User: A leucine on a helix of Archaeoglobus VhuG, the gamma subunit of methylviologen-reducing hydrogenase, lies at the centre of a site modelled with an 82-residue minibinder.

The target sequence is: MIDVAFYIAHGCSGCTMSMLDLGERMNDFRMRVAWAAPTLGDGKYDRIPEVDYAFIEGGIGLSEHVEIVRELREKSETLVAFGICASCGGIMGLANLHSKEEILEDVFGSAKSSVGDLRIPEMLEFVKPLDSVVEVDCYIGGCPPTPEQIYNAFKAIFEGERGWITSGKSVCEFCSRNLSEKFGEVSRFLRVPDKECFLKQGILCFGPATQGDCMASCPNSNSPCRGCGGMLPSVDDHGSALVDMLSSLTDEKGIEALSMTYTNLSKLLYLYTLPSSTLRGKVRRYHLRGVKR

The starting binder is: GEEEERKFEEAKLEAFRLIGEASQMPAISFDNKQELLTLMFKTMNMESNPEDEKELARALEQIGDVAERQAKQYIAALAAAN

The predicted pose of the binder on its target:
Amino acid sequence: MIDVAFYIAHGCSGCTMSMLDLGERMNDFRMRVAWAAPTLGDGKYDRIPEVDYAFIEGGIGLSEHVEIVRELREKSETLVAFGICASCGGIMGLANLHSKEEILEDVFGSAKSSVGDLRIPEMLEFVKPLDSVVEVDCYIGGCPPTPEQIYNAFKAIFEGERGWITSGKSVCEFCSRNLSEKFGEVSRFLRVPDKECFLKQGILCFGPATQGDCMASCPNSNSPCRGCGGMLPSVDDHGSALVDMLSSLTDEKGIEALSMTYTNLSKLLYLYTLPSSTLRGKVRRYHLRGVKR
Amino acid sequence: GEEEERKFEEAKLEAFRLIGEASQMPAISFDNKQELLTLMFKTMNMESNPEDEKELARALEQIGDVAERQAKQYIAALAAAN
């Protein structure tokens, strides 16, 4: 019997909900959920107990999140960043393109953190990956990780694996399409009529620079990879690796065409990894045409 | 005894299986998925004893209620689309 905790910080619950699809296989782990927030917020779980494993979904966006994940770190033997949001900041990390005050003004019509009788938890200046707040023992990518990926990752973690729980192989190593040596003429349409590599057809696909533990599910289902698996283990910055990938496949004209076709190319390159990037606060260097957001 | 423990284990596996099937229902709402997640975590903590046998029976009924509610919601949505 393994004692576990589950926490959803600044996340959509999708990583945790992906476990629902495992069905009977959930029983293979013999887990006891000693604490879960918000899922089991019925008071009998209001104190965080000591656990063998803590699984944390979501980026860290509020001061409350920081307090809870620090306590989870103290109370757990092994702490797991569960999904790309916890591991690298995730799509919620695109908020880092704007100041805290701009976000409050856009959402509430006021830069103040309180509105009428409603108390709004104090926002951090930036959404952070989990490992910028506490030491993290294991990382699982994906948005969400697939049920099969979760099963394999849990098995590996419970057997003692640490670090990034990954094959280390790119999406392309599981893709049924023929890998292209050149980026084709840029296409503004996202529909793909044939089975050729998206890159050959001029369609952005982040597969070559993205961890493929999903088994290339998007490309094999006629959709280009958007990078939710995160960067390969030897890479410090996912967006930088994607730029390098594109530069090896095309020239300055091709890069310009991409920048003209996509209003904010930096959002695409850092869709899931902006908070963990080396570019925090420097996104404007990717606005080749002066486009912001 | 052993027969009761075996029956409890089979019922627990049935709960997980039904949760998995319900979670894959067409257009399942976030609220219905969230309820299934809560039921999954509670079921994971259940052991073969008289109190948890009652709780497991209640959980199985609740899973069925979620599935029925989702089916009704989906049929109503299809009717509205016409």
């Amino acid at each position: 019997m393994i004692d576990v905790a589950f926490y959803i910080a600044h996340g959509c619950s999708g990583c945790t909900m992906s476990m629902l699809d495992l069905g009977e296989r959930m029983n293979d782990f013999r887990m006891r959920v000693a604490w879960a927030a918000p899922t089991l917020g019925d008071g009998k779980y209001d104190r965080i107990p000591e656990v063998d494993y803590a699984f944390i979904e979501g980026g860290i966006g509020l001061s409350e999140h920081v307090e809870i994940v620090r306590e989870l770190r103290e109370k757990s033997e092994t702490l797991v960043a569960f999904g790309i949001c916890a591991s690298c900041g995730g799509i919620m990390g695109l908020a880092n393109l704007h100041s805290k005050e701009e976000i409050l003004e856009d959402v509430f019509g006021s830069a103040k953190s309180s509105v009428g009788d409603l108390r709004i938890p104090e926002m951090l200046e930036f959404v952070k990956p989990l490992d910028s707040v506490v030491e993290v023992d294991c990382y699982i990518g994906g948005c969400p990780p697939t049920p099969e990926q979760i099963y394999n990752a849990f098995k590996a973690i419970f057997e003692g694996e640490r670090g990034w729980i990954t094959s280390g192989k790119s999406v392309c190593e599981f893709c049924s399409r023929n890998l292209s040596e050149k980026f084709g003429e840029v296409s503004r349409f996202l529909r793909v009529p044939d089975k050729e590599c998206f890159l050959k057809q001029g369609i952005l696909c982040f597969g070559p620079a993205t961890q493929g533990d999903c088994m290339a599910s998007c490309p094999n289902s006629n959709s280009p990879c958007r990078g939710c698996g995160g960067m390969l283990p030897s890479v410090d910055d996912h967006g930088s690796a994607l730029v390098d990938m594109l530069s090896s496949l095309t020239d300055e004209k091709g890069i310009e065409a991409l920048s003209m076709t996509y209003t904010n190319l930096s959002k695409l390159l850092y869709l899931y990894t902006l908070p963990s990037s080396t570019l925090r606060g420097k996104v404007r260097r990717y606005h080749l045409r002066g486009v912001k957001r | 005894g052993e027969e009761e423990e075996r029956k409890f284990e089979e019922a627990k596996l049935e709960a997980f299986r039904l949760i998995g099937e319900a979670s894959q229902m067409p257009a399942i709402s976030f609220d219905n998925k969230q309820e299934l997640l809560t039921l999954m975590f509670k079921t994971m903590n259940m052991e073969s004893n008289p109190e948890d046998e009652k709780e497991l029976a209640r959980a199985l009924e609740q899973i069925g209620d979620v599935a029925e509610r989702q089916a009704k919601q989906y049929i109503a949505a299809l009717a509205a689309a016409n």

How do they meet?

Expert: All structures and binding outcomes here come from computation, and none from measurement. That leucine, target L20, lies between the binder's first two helices. Helix 2 covers a mostly hydrophobic patch that includes target M17, M19, M26 and V33, while helix 1 follows a polar edge formed by target D21, E24, N27 and R30.

User: What does L36→K do in binder helix 2?

Expert: It gives a large predicted loss. Binder L36 rests against target L20, and the lysine mutant cannot be placed reliably on the target. A charge is probably costly beside that nonpolar side chain.

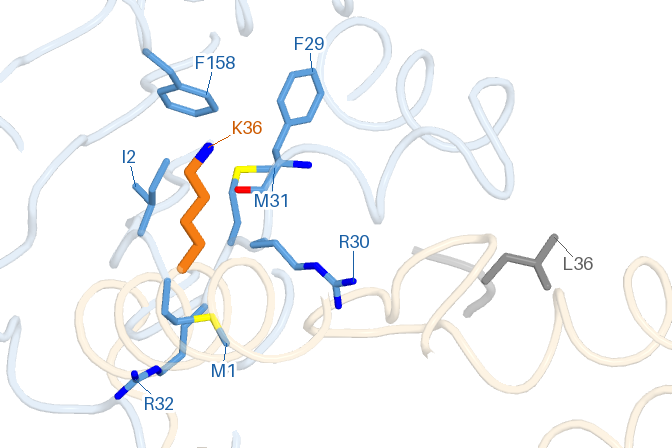
L36→K overlaid on the earlier design's pose, with the old side chain gray, the new one orange and target residues, including F29, R30 and M31, blue. Only one of the repeated predictions is pictured each time, with dashes for its possible hydrogen bonds; the discussion ignores those that don't recur across predictions.

User: And R17→N, in helix 1?

Expert: That is predicted to be strongly deleterious relative to the start. Binder R17 lies against target E24. Asparagine still touches E24 and hydrogen-bonds to its backbone, but the binder shifts position. A long, positive side chain may suit this acidic edge better than a short, neutral one.

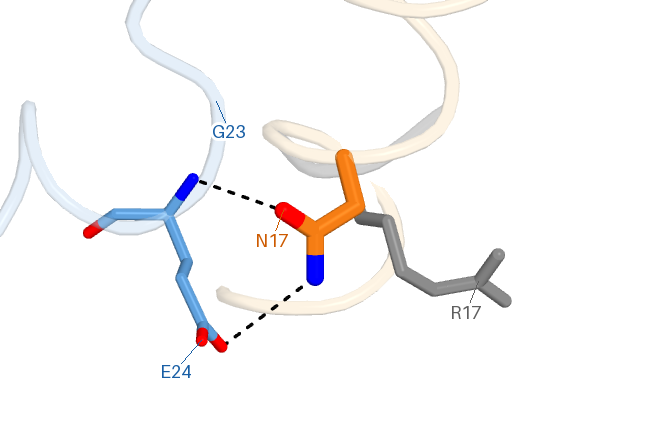
R17→N beside target G23 and E24.

User: How does R17→H/F30→V/K33→V/N45→D compare with the start?

Expert: The predicted loss is large. Originally, binder R17 meets target E24, while in helix 2, F30 touches target S13 and M17, K33 touches target M17 and L20, and N45 hydrogen-bonds to the backbone of target V33. The valines may cover M17 poorly, but the mutant has no dependable modelled arrangement, and no single substitution can be blamed.

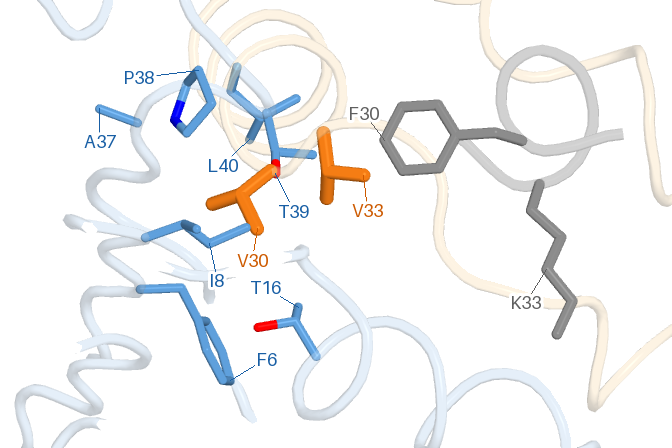
K33→V and F30→V overlaid on the earlier design's pose, with target residues including F6, T16 and T39.

User: What about E9→K/G20→A/L37→P/M44→K?

Expert: This mutant is predicted to be strongly deleterious, so the start remains the best design so far. In helix 1, E9 forms a salt bridge with target R30, and G20 grazes target L20 and D21. In helix 2, L37 contacts target T16, L20 and T39, and M44 contacts target M26, M31 and V33. The mutant's placement is uncertain. Charge reversal, a proline within a helix and a lysine in a hydrophobic spot could each contribute.

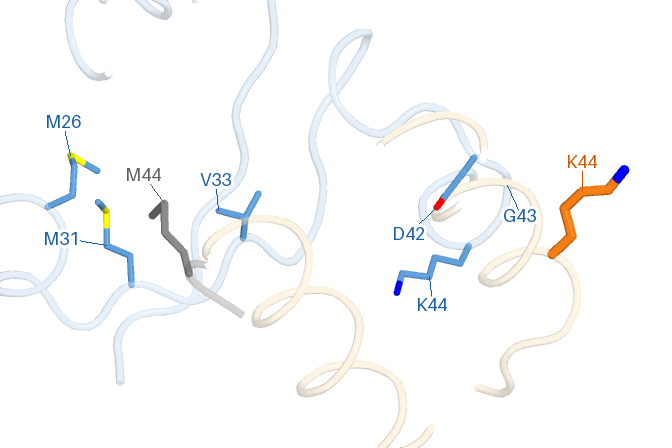
M44→K overlaid on the earlier design's pose, with target residues including M26, M31 and V33.

User: What happens with F16→L, in helix 1?

Expert: It brings a predicted gain and becomes the best design so far. Binder F16 sits against target G23 and N27, whereas leucine meets E24 and N27. The smaller, more flexible side chain may fit more easily against this target helix, even though binder M44 loses touch with target V33.

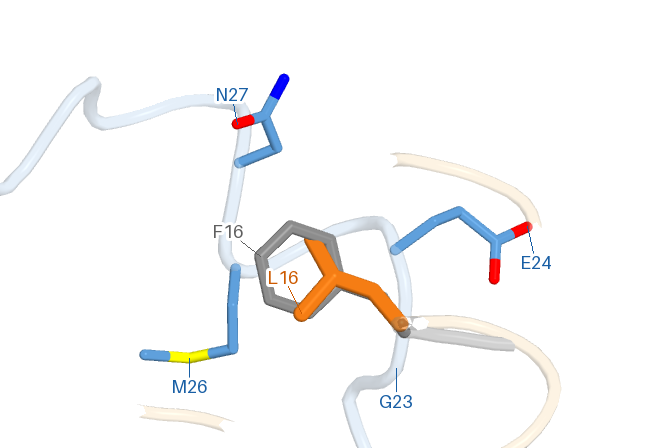
F16→L among target G23, E24, M26 and N27.

User: With L16 carried forward, how does M40→F fare in helix 2?

Expert: It is predicted to be deleterious, so methionine stays. Binder M40 touches target M19, L20 and M26. Phenylalanine trades M19 for target G23, and binder F30 loses its contacts with target S13 and M17. The rigid ring may disturb how the whole helix sits.

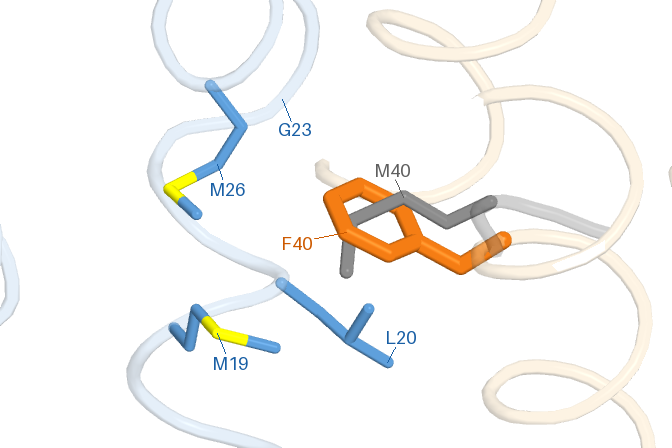
M40→F with target M19, L20, G23 and M26.

User: And S23→F, in helix 1?

Expert: The substitution is predicted to be neutral and is not kept. Binder S23 touches target L20 and hydrogen-bonds to target D21. Phenylalanine touches both without the hydrogen bond, while binder K33 loses target L20 and binder M40 loses target M26. The ring's extra surface may offset those losses.

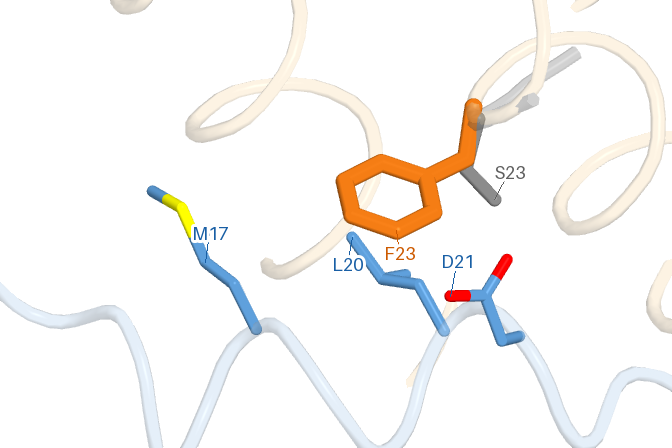
S23→F near target M17, L20 and D21.

User: What does L18→R do in the same helix?

Expert: It is predicted to be beneficial, and R18 joins L16 in the best design so far. Neither leucine nor arginine makes a lasting contact with the target here, so the contacts do not explain the result.

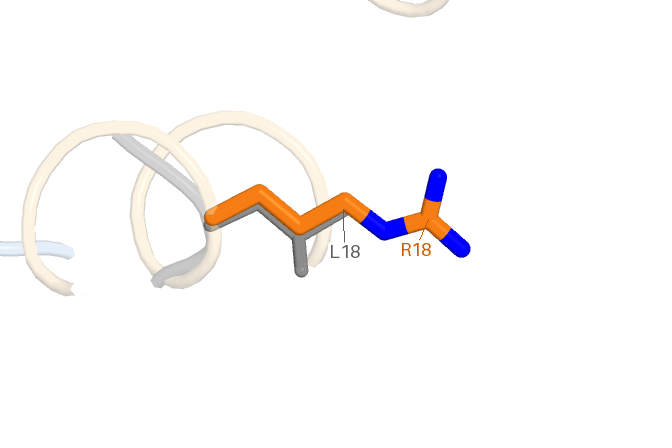
L18→R, with no target residue close enough to be drawn.

User: How about T38→V, in helix 2?

Expert: Predicted binding is essentially unchanged, and threonine stays. Binder T38 hydrogen-bonds to the backbone of target T39. Valine, similar in shape but lacking the hydroxyl, rests against T39 instead, which appears to be an even trade.

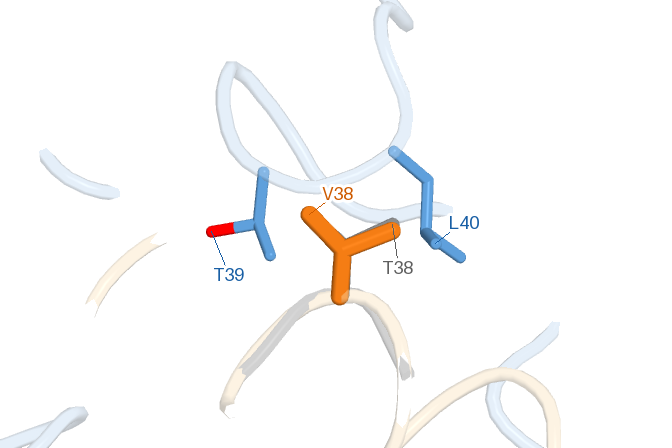
T38→V beside target T39 and L40.

User: And N45→V, further along that helix?

Expert: A large predicted loss follows. Binder N45 touches target R32 and V33 and hydrogen-bonds to the V33 backbone, while the valine mutant yields no trustworthy complex. Valine's side chain cannot make that bond, and its branching is also less favorable in a helix. Either could matter.

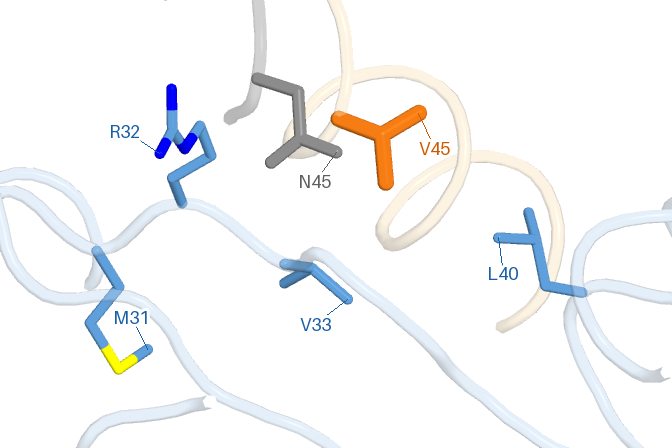
N45→V with target M31, R32, V33 and L40.

User: What is the effect of F30→H, in helix 2?

Expert: It is predicted to be neutral, so the best design so far keeps F30. Phenylalanine touches target S13 and M17, and histidine retains only M17. A flat ring against that methionine may be enough, even a more polar one.

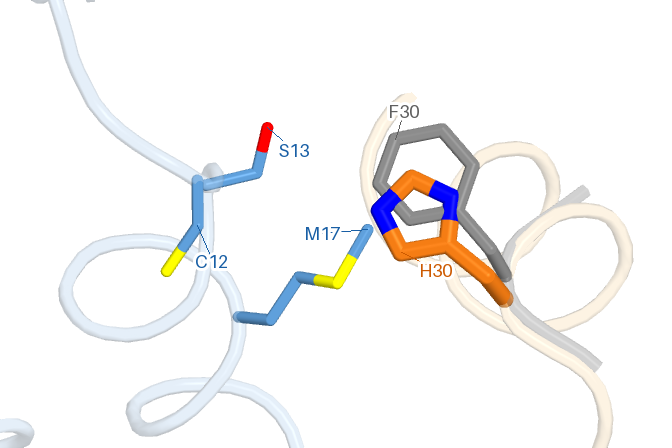
F30→H near target C12, S13 and M17.

User: How does T38→V/M44→L/N45→S/D65→K turn out?

Expert: Together they give a predicted gain, and all are carried forward. In helix 2, V38 rests on target T39 in place of the hydrogen bond, and L44 keeps target M26 but gives up M31. Binder S45 still touches target R32 and preserves the hydrogen bond to the target V33 backbone. Position 65, in helix 3, has no consistent target contact before or after.

Elsewhere, binder K12 gains a hydrogen bond to target N27 and binder E47 reaches target M1, while binder L13 and M40 lose target E24 and M26, respectively. No single substitution can take the credit, and T38→V alone is predicted to be neutral.

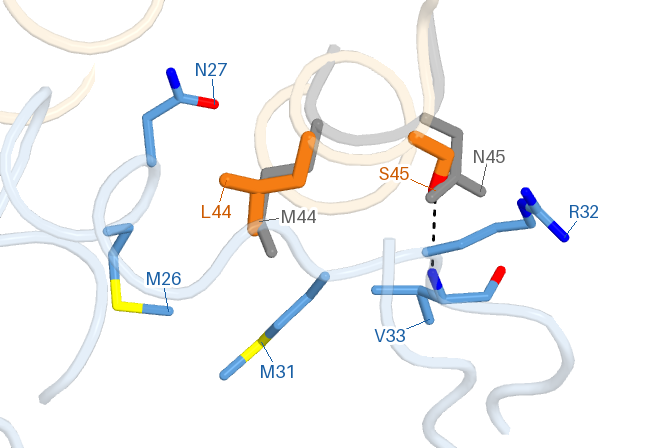
N45→S and M44→L with target M26, N27, M31, R32 and V33.

User: On that background, what does Q34→S do in helix 2?

Expert: There is no clear predicted gain or loss, and glutamine stays. Binder Q34 lies against target M17, which the shorter serine hardly reaches. That contact seems dispensable, perhaps because binder F30 and K33 also cover the methionine.

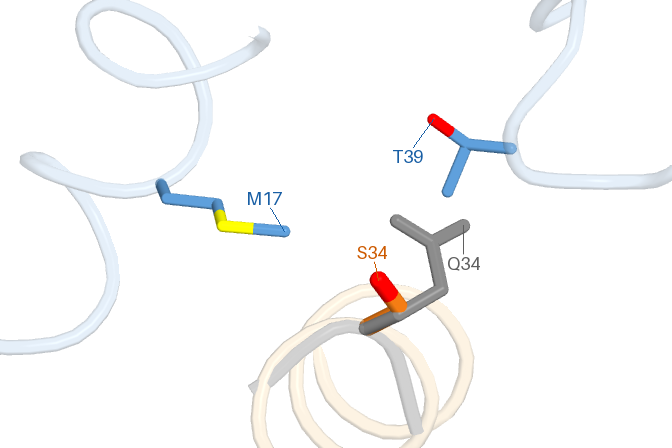
Q34→S with target M17 and T39.

User: What about S23→R, in helix 1?

Expert: This mutant is predicted to be neutral and is not adopted. Arginine keeps the contact with target L20 and replaces serine's hydrogen bond to target D21 with a salt bridge. Binder Q24 also gains a hydrogen bond to D21, but binder F30 loses target S13 and binder K33 loses target L20. The new polar contacts may simply balance the lost packing.

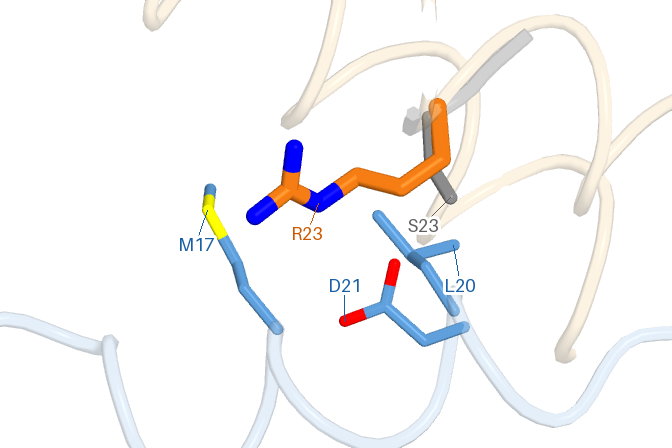
S23→R beside target M17, L20 and D21.

User: And F41→Y, in helix 2?

Expert: Predicted binding stays about level, so phenylalanine remains. Binder F41 nestles among target F6, T16, M19, V33, A36, T39 and L40. Tyrosine keeps all but T16, and binder L13 regains target E24. The pocket apparently tolerates a hydroxyl on the ring.

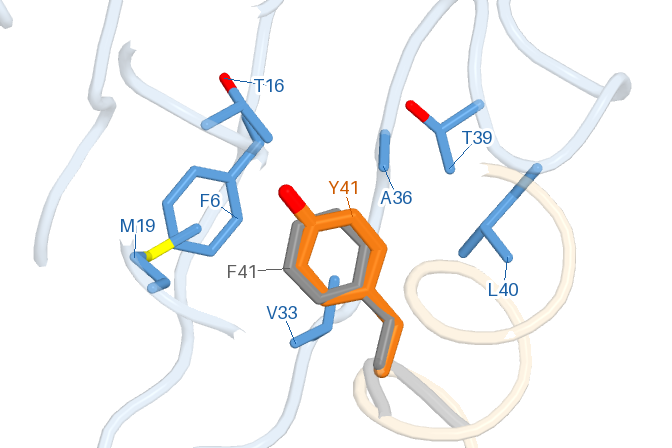
F41→Y among target F6, T16, M19, V33, A36, T39 and L40.

User: Which design is best overall?

Expert: The one carrying F16→L/L18→R/T38→V/M44→L/N45→S/D65→K, which shows a large predicted gain over the start and has a confidently modelled interface.

Its sequence is: GEEEERKFEEAKLEALRRIGEASQMPAISFDNKQELLVLMFKTLSMESNPEDEKELARALEQIGKVAERQAKQYIAALAAAN

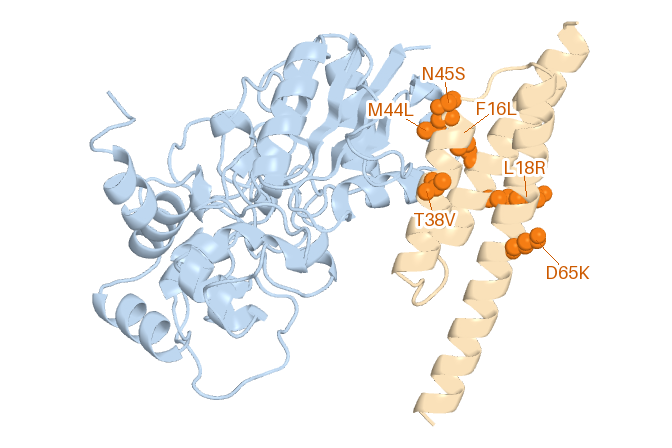
The whole final complex, with the target pale blue, the binder pale orange and side chains that differ from the start as orange spheres.

User: So what does this target want from a binder?

Expert: The predictions favor a hydrophobic face on helix 2, with binder L36, L37 and M40 around target L20, an aromatic ring at 41 in the pocket by target F6 and V33, and a nonpolar residue at 44 against target M26. At binder position 45, they favor a small, uncharged polar side chain that can hydrogen-bond to the target V33 backbone.

On helix 1, they favor leucine over phenylalanine at 16, arginine at 17 facing target E24, and arginine at 18, for unclear reasons. Binder E9 pairs with target R30, though its contribution is never isolated. Binder positions 23, 30, 34 and 38 tolerate the single substitutions tried, without predicted benefit.

The predictions argue against lysine at 36, phenylalanine at 40, asparagine at 17 and valine at 45. Proline at 37 and lysine at 44 also look risky, although the evidence comes only from a combined mutant.